User: What is the target?

Model: It is the pheromone-binding protein Gp-9 from Attini ants, possibly just one domain of it.

User: And the site? Here is the pair I am starting from.

Target: MKSLVLCACVFILAFQLSDSSELRKQVKDTISNAFESNIRECMTENNATYGDWYNLEDMTAKLYTNPENEERTRRVGCWIACITKKLNLMEDGNVKEAEVHEKLDLIFHTVDDEKGAVHRIIRKCLKEVRVITQECEKCFSFLICFNKEVHDYMKQQEENKREEDKGEAEIAQAE

Starting minibinder: SDNENELGKLNFELFIIQVAMFVARILISRFRREGDEEKAREVEEILEALEEEAERIRRRIRELKRQ

Here is the predicted structure of the unmutated complex.
């Protein structure tokens, strides 16, 4: 999920900003169709359903740690692992981390040390799951890490914007 | 059940949209640092559309939970 979804979303957004709107639309449609096909194929291969998916509230409450959800959690992890392998980003339970970062650099047009929040979050979560050997467990743990990091980032951005808007209003009032 | 599967799909789609909004915010910040206000504005329009879609999905989720 995280590698496939992140790459597809980032790739589509970057291509929507290219100089050729016709090429952007064609590439966007092609990637969206291939991504959805991989999701459905991997869902079927692992006997997963959309009902198995954990939303943010369930993840925050750590519902996935309940023993009654052990098989559900495994199905979701295997579902994500299947998608990741179809993208050629994982092999033999190991994430191809150099290829992940190369794709991120391509999409964001970043090279060398100009790394943004996306790179930091991905690097942190890849490091956290590196010791996990079972691919399904690795991919599910990455999902949990990624969701937490993205949620924290988005919450901080909303707080920064509120403080910025307040400061602008106070300056305007003082004039 | 059909309601459970539809609710699950809506939650999955909301996750996808939240990731897209995360990416959009990063791209807006980058383009503004580079002085490319035109591209920043284009991504802001995408972000606004994603926020509207997320709210629509949340409303649908609330409707399904009342059934």
């Amino acid at each position: 999920m995280k590698s496939l979804v992140l790459c597809a979303c980032v790739f589509i957004l970057a291509f929507q900003l290219s100089d050729s709107s016709e090429l952007r639309k064609q590439v966007k449609d092609t990637i969206s169709n291939a991504f959805e096909s991989n999701i459905r194929e991997c869902m079927t291969e692992n006997n997963a359903t959309y009902g198995d998916w954990y939303n943010l509230e369930d993840m925050t409450a750590k519902l996935y740690t309940n023993p009654e959800n052990e098989e559900r959690t495994r199905r979701v992890g295997c579902w994500i692992a299947c998608i990741t392998k179809k993208l050629n980003l994982m092999e033999d339970g190991n994430v191809k981390e150099a290829e992940v970062h190369e794709k991120l650099d391509l999409i964001f047009h970043t090279v060398d040390d100009e790394k943004g929040a996306v790179h930091r979050i991905i690097r942190k979560c890849l490091k956290e799951v590196r010791v996990i050997t079972q691919e399904c467990e690795k991919c599910f743990s990455f999902l949990i890490c990624f969701n937490k990091e993205v949620h924290d980032y988005m919450k901080q951005q909303e707080e920064n914007k509120r403080e910025e808007d307040k400061g602008e209003a106070e300056i305007a009032q003082a004039e | 059940s059909d309601n459970e599967n539809e609710l699950g799909k809506l939650n999955f789609e909301l996750f996808i949209i939240q990731v897209a909004m995360f990416v959009a915010r990063i791209l807006i910040s980058r383009f503004r640092r580079e002085g490319d206000e035109e591209k920043a504005r284009e991504v802001e329009e995408i972000l606004e559309a994603l926020e509207e879609e997320a709210e629509r999905i949340r409303r649908r989720i609330r409707e399904l939970k009342r059934q």

Model: The binder's first helix lies along a mostly helical, largely hydrophobic surface, running from the target's Tyr50 and Trp53 past Phe146 and Val150 to Phe108. All structures and binding outcomes here are computed predictions, not laboratory measurements.

User: The binder's Lys9 rests on the target's Tyr50, near the like-charged Arg40. Can you tell me whether K9V damages the interface?

Model: No, predicted binding holds about level. Valine keeps the Tyr50 contact and removes the charge, which suggests the repulsion costs little. The starting design remains the incumbent, the best so far.

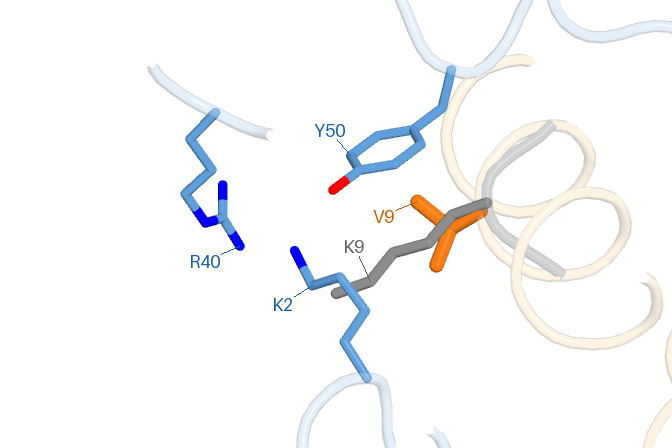
K9V beside the target's Lys2, Arg40 and Tyr50, with the old side chain gray, the new one orange and target residues blue. Dashes in these pictures mark polar contacts in a single prediction; the text follows the consensus of the predictions, so the two can differ.

User: The binder's Phe15 sits against the target's Trp53, Leu143 and Asn147. Does F15L compromise binding relative to the incumbent?

Model: Yes, the prediction is far worse, and no reliable binding arrangement emerges. Leucine is still hydrophobic, so this spot probably needs the size or flat face of the ring.

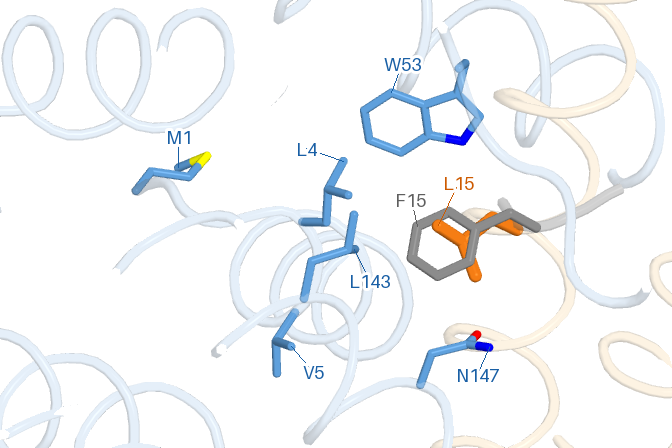
F15L with the target's Trp53, Leu143 and Asn147.

User: The binder's Phe22 nestles among the target's Ala117, Val118, Ile121, Val150, Tyr153 and Met154. Does F22L disrupt association?

Model: Yes, modelled association suffers severely. Leucine reaches only Val118, Val150 and Tyr153, and the binder's Phe12 loses the target's Trp79. New contacts appear elsewhere, but apparently cannot compensate for an underfilled pocket.

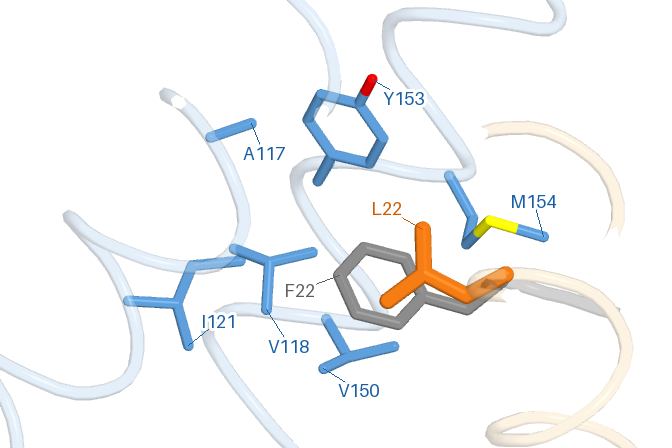
F22L amid the target's Ala117, Val118, Ile121, Val150, Tyr153 and Met154.

User: On the binder's second helix, Glu42 has no lasting target contact and Ile46 grazes the target's Leu13. Does E42W/I46L damage the interface?

Model: No, binding likely stays about the same. Both new side chains touch Leu13, Leu46 also meets the target's Cys9 and Val10, and the binder's Glu53 forms a salt bridge with the target's Lys2. The added contacts bring no clear gain, so the incumbent stays.

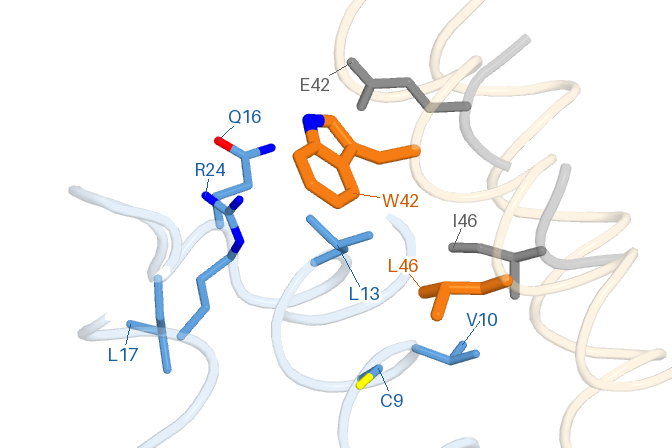
E42W/I46L near the target's Cys9, Val10, Leu13 and Arg24.

User: The binder's Ala20 makes no consistent contact with the target. Does A20L compromise binding?

Model: No, it roughly matches the incumbent in the prediction and is not kept. The binder shifts, with Leu20 reaching the target's Leu13 and Arg30 its Thr110, while Val23 leaves the target's Val10. These gains and losses may cancel.

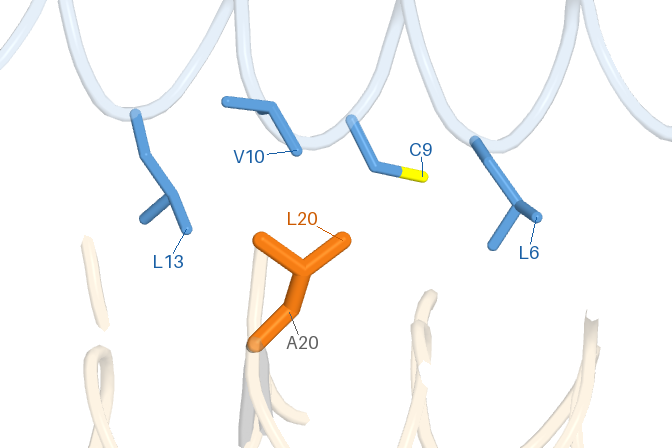
A20L with the target's Leu6, Cys9, Val10 and Leu13.

User: The binder's Phe12 lies among the target's Ile39, Tyr50, Trp53 and Trp79, while its Ile16 has no stable contact. Does F12I/I16W disrupt association?

Model: Yes, predicted association is badly disrupted, leaving no dependable placement for the binder. Removing a ring from that aromatic cluster is a plausible cause, but the bulky tryptophan could also interfere.

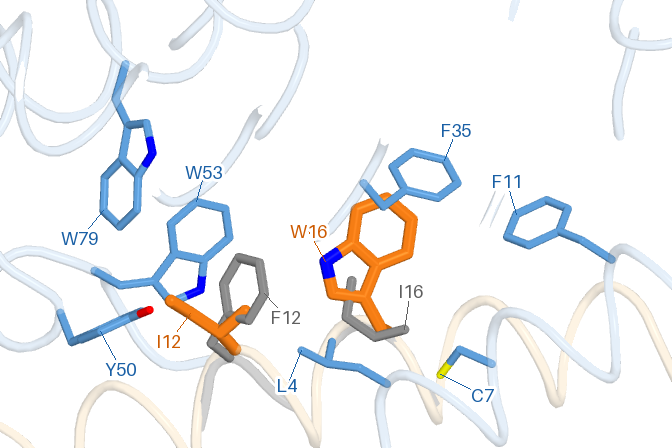
F12I/I16W with the target's Leu4, Cys7, Tyr50, Trp53 and Trp79.

User: The binder's Phe15 contacts the target's Trp53, Leu143 and Asn147, and its Gln18 just brushes the target's Met154. Can you tell me whether F15R/Q18K damages the interface?

Model: Yes, binding likely suffers greatly, and the modelled complex is uncertain. Arginine brings charge to a largely nonpolar spot. Losing the ring is already costly in F15L, though Lys18 may contribute here.

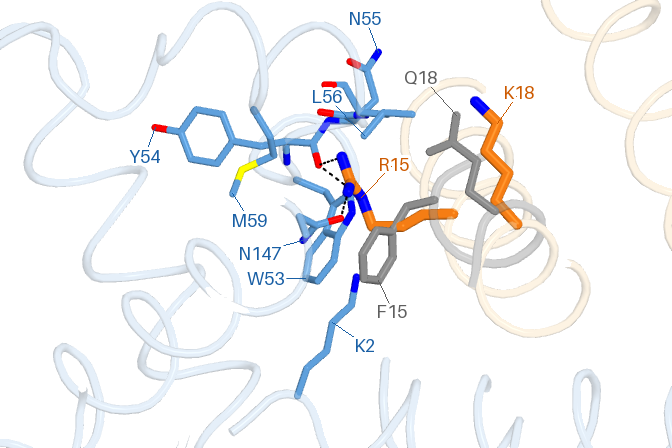
F15R/Q18K near the target's Trp53, Asn55 and Asn147.

User: The binder's Val19 touches the target's Phe146, and its Phe12 occupies the aromatic cluster. Does F12R/V19I compromise binding?

Model: Yes, it is predicted to be much worse, with no trustworthy bound position. Burying a charge among those rings seems more harmful than adding a methyl group to valine, but neither substitution is tried alone.

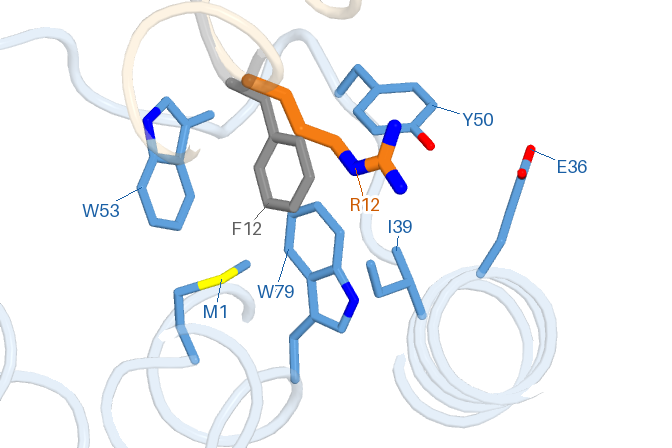
F12R, with the variant overlaid on the earlier design's pose, beside the target's Ile39, Tyr50, Trp53 and Trp79.

User: The binder's Phe31 has no persistent partner on the target. Does F31V disrupt association?

Model: No, computed association is essentially unaffected, and the incumbent stands. Valine finds no lasting partner either. A phenylalanine's value seems to depend on having a pocket to fill.

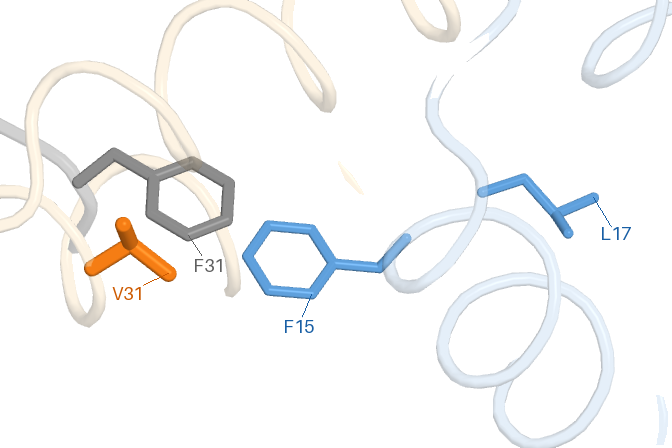
F31V near the target's Phe15 and Leu17.

User: With the binder's Ala20 making no regular contact and its Ile46 skimming the target's Leu13, does A20E/I46M damage the interface?

Model: No, binding likely holds, without displacing the incumbent. The binder repositions, Met46 meets the target's Phe11 and Phe15, and Glu20 stays unengaged. The binder's Val23 trades the target's Val10 for Ala8. This stretch of the target seems to accommodate several arrangements.

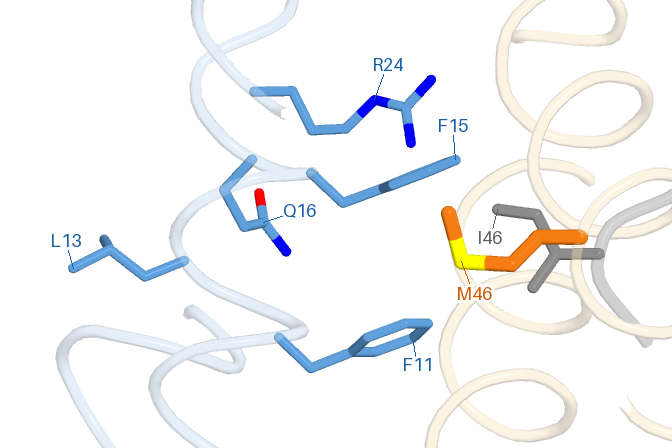
I46M with the target's Phe11, Leu13 and Phe15.

User: The binder's Glu4 lightly touches the target's Gly51, and its Val23 contacts the target's Val10 and Phe108. Does E4K/V23F compromise binding?

Model: No, it is a predicted improvement and becomes the incumbent. Lys4 settles against Gly51, while Phe23 keeps Phe108 and exchanges Val10 for Val118. The larger ring may fill that hydrophobic patch better, but either substitution could be responsible.

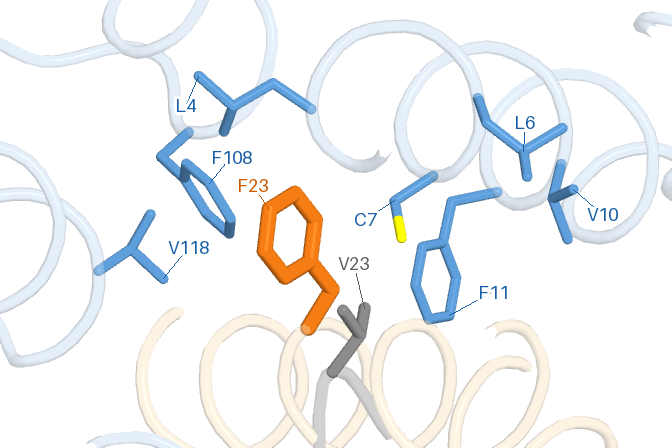
V23F among the target's Val10, Phe11, Phe108 and Val118.

User: In this incumbent, the binder's Met21 lies against the target's Met154, and its Phe12 is still in the aromatic cluster. Does F12Y/M21L disrupt association?

Model: Yes, modelled association drops sharply. Tyr12 keeps the target's Tyr50 and Trp53 but loses Ile39 and Trp79, and Leu21 loses Met154. The hydroxyl may fit poorly in the pocket, although the loss at position 21 could matter too.

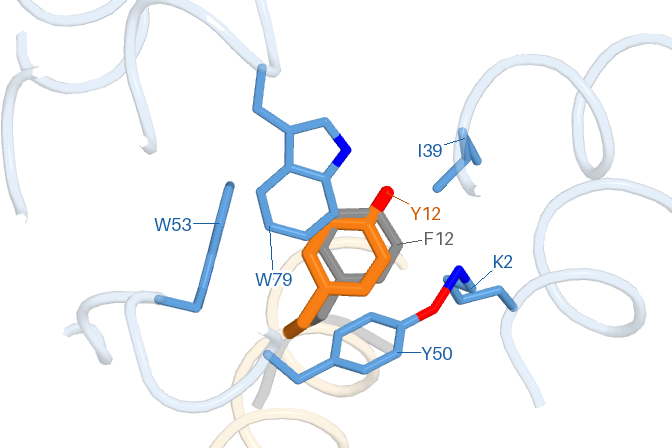
F12Y with the target's Ile39, Tyr50, Trp53 and Trp79.

User: The binder's Ile16 now touches the target's Leu6. Can you tell me whether I16P damages the interface?

Model: Yes, binding likely suffers heavily. Proline loses that contact and the binder moves, parting its Lys4, Arg25 and Arg30 from the target's Gly51, Met154 and His109, respectively. Proline cannot donate a backbone hydrogen bond, so it probably distorts the main binding helix.

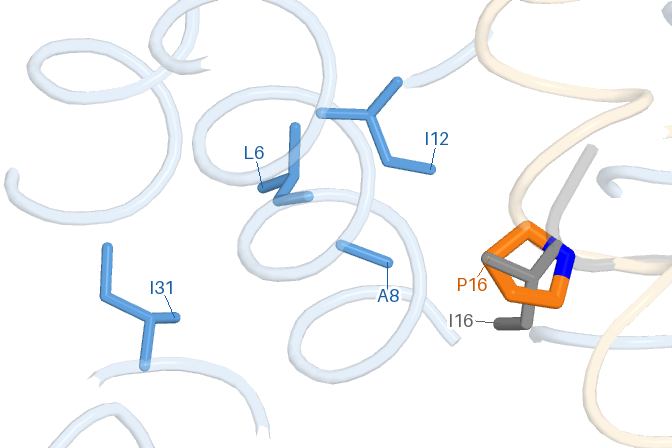
I16P near the target's Leu6, Ala8, Ile12 and Ile31.

User: The binder's Phe22 fills the pocket around the target's Val118 and Val150, and its Leu27 leans on the target's Phe108. Does F22E/L27M compromise binding?

Model: Yes, it falls far below the incumbent in the prediction, with no convincing bound arrangement. A carboxylate is poorly suited to a greasy pocket where even leucine falls short. The effect of Met27 cannot be separated out.

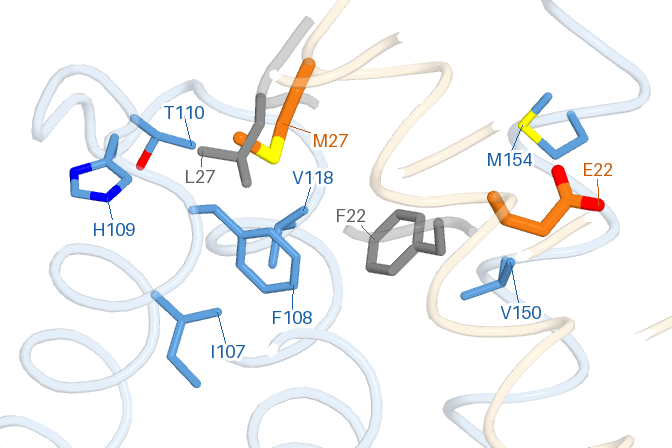
F22E/L27M with the target's Phe108, Val118, Val150 and Met154.

User: Arg56, on the binder's second helix, has no sustained target contact. Does R56Q disrupt association?

Model: No, predicted association is promoted, and this variant becomes the incumbent. Gln56 also stays off the target. Elsewhere, the binder's Glu13, Ile16 and Phe22 gain the target's Met1, Ser3 and Phe146, respectively, while its Leu27 loses Phe108. The effect appears indirect, and the contacts do not explain how it arises.

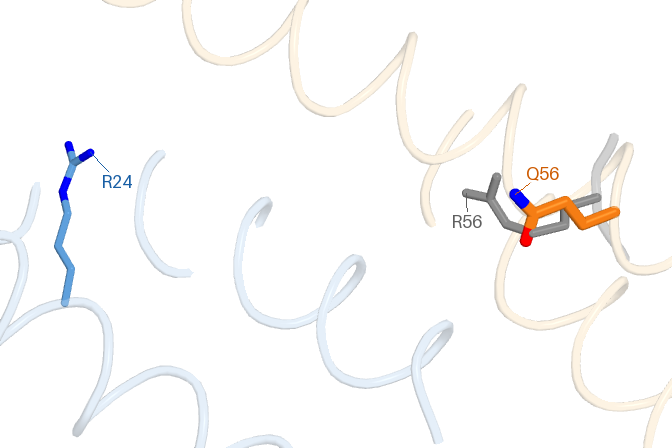
R56Q with the target's Arg24.

User: Which design comes out best overall?

Model: The one carrying E4K/V23F/R56Q, which has a confidently modelled interface and better predicted binding than the start.

Final binder: SDNKNELGKLNFELFIIQVAMFFARILISRFRREGDEEKAREVEEILEALEEEAEQIRRRIRELKRQ

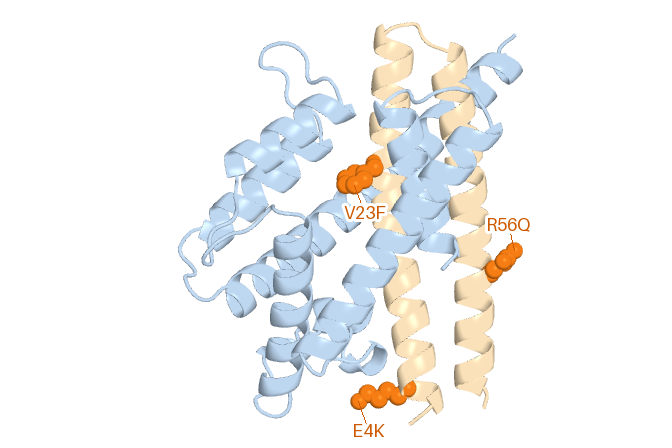
The final complex, with the target pale blue, the binder pale orange and side chains that differ from the start as orange spheres.

User: What does this target want from a binder?

Model: The predictions favor an unbroken helix with phenylalanines along one face. The binder's Phe15 sits against the target's Trp53 and Leu143, and its Phe22 among Val118, Ile121 and Val150; leucine replaces neither. Its Phe12, beside the target's Tyr50, Trp53 and Trp79, also looks important, though it is only changed in pairs.

Phe23, facing the target's Phe108 and Val118, is favored together with Lys4, as is glutamine at binder position 56. Binder positions 9, 20, 31, 42 and 46 tolerate the substitutions tried, but extra hydrophobic contact around the target's Leu13 brings no clear benefit. The predictions argue against proline within the binding helix, and against smaller or charged side chains at binder positions 12, 15 and 22.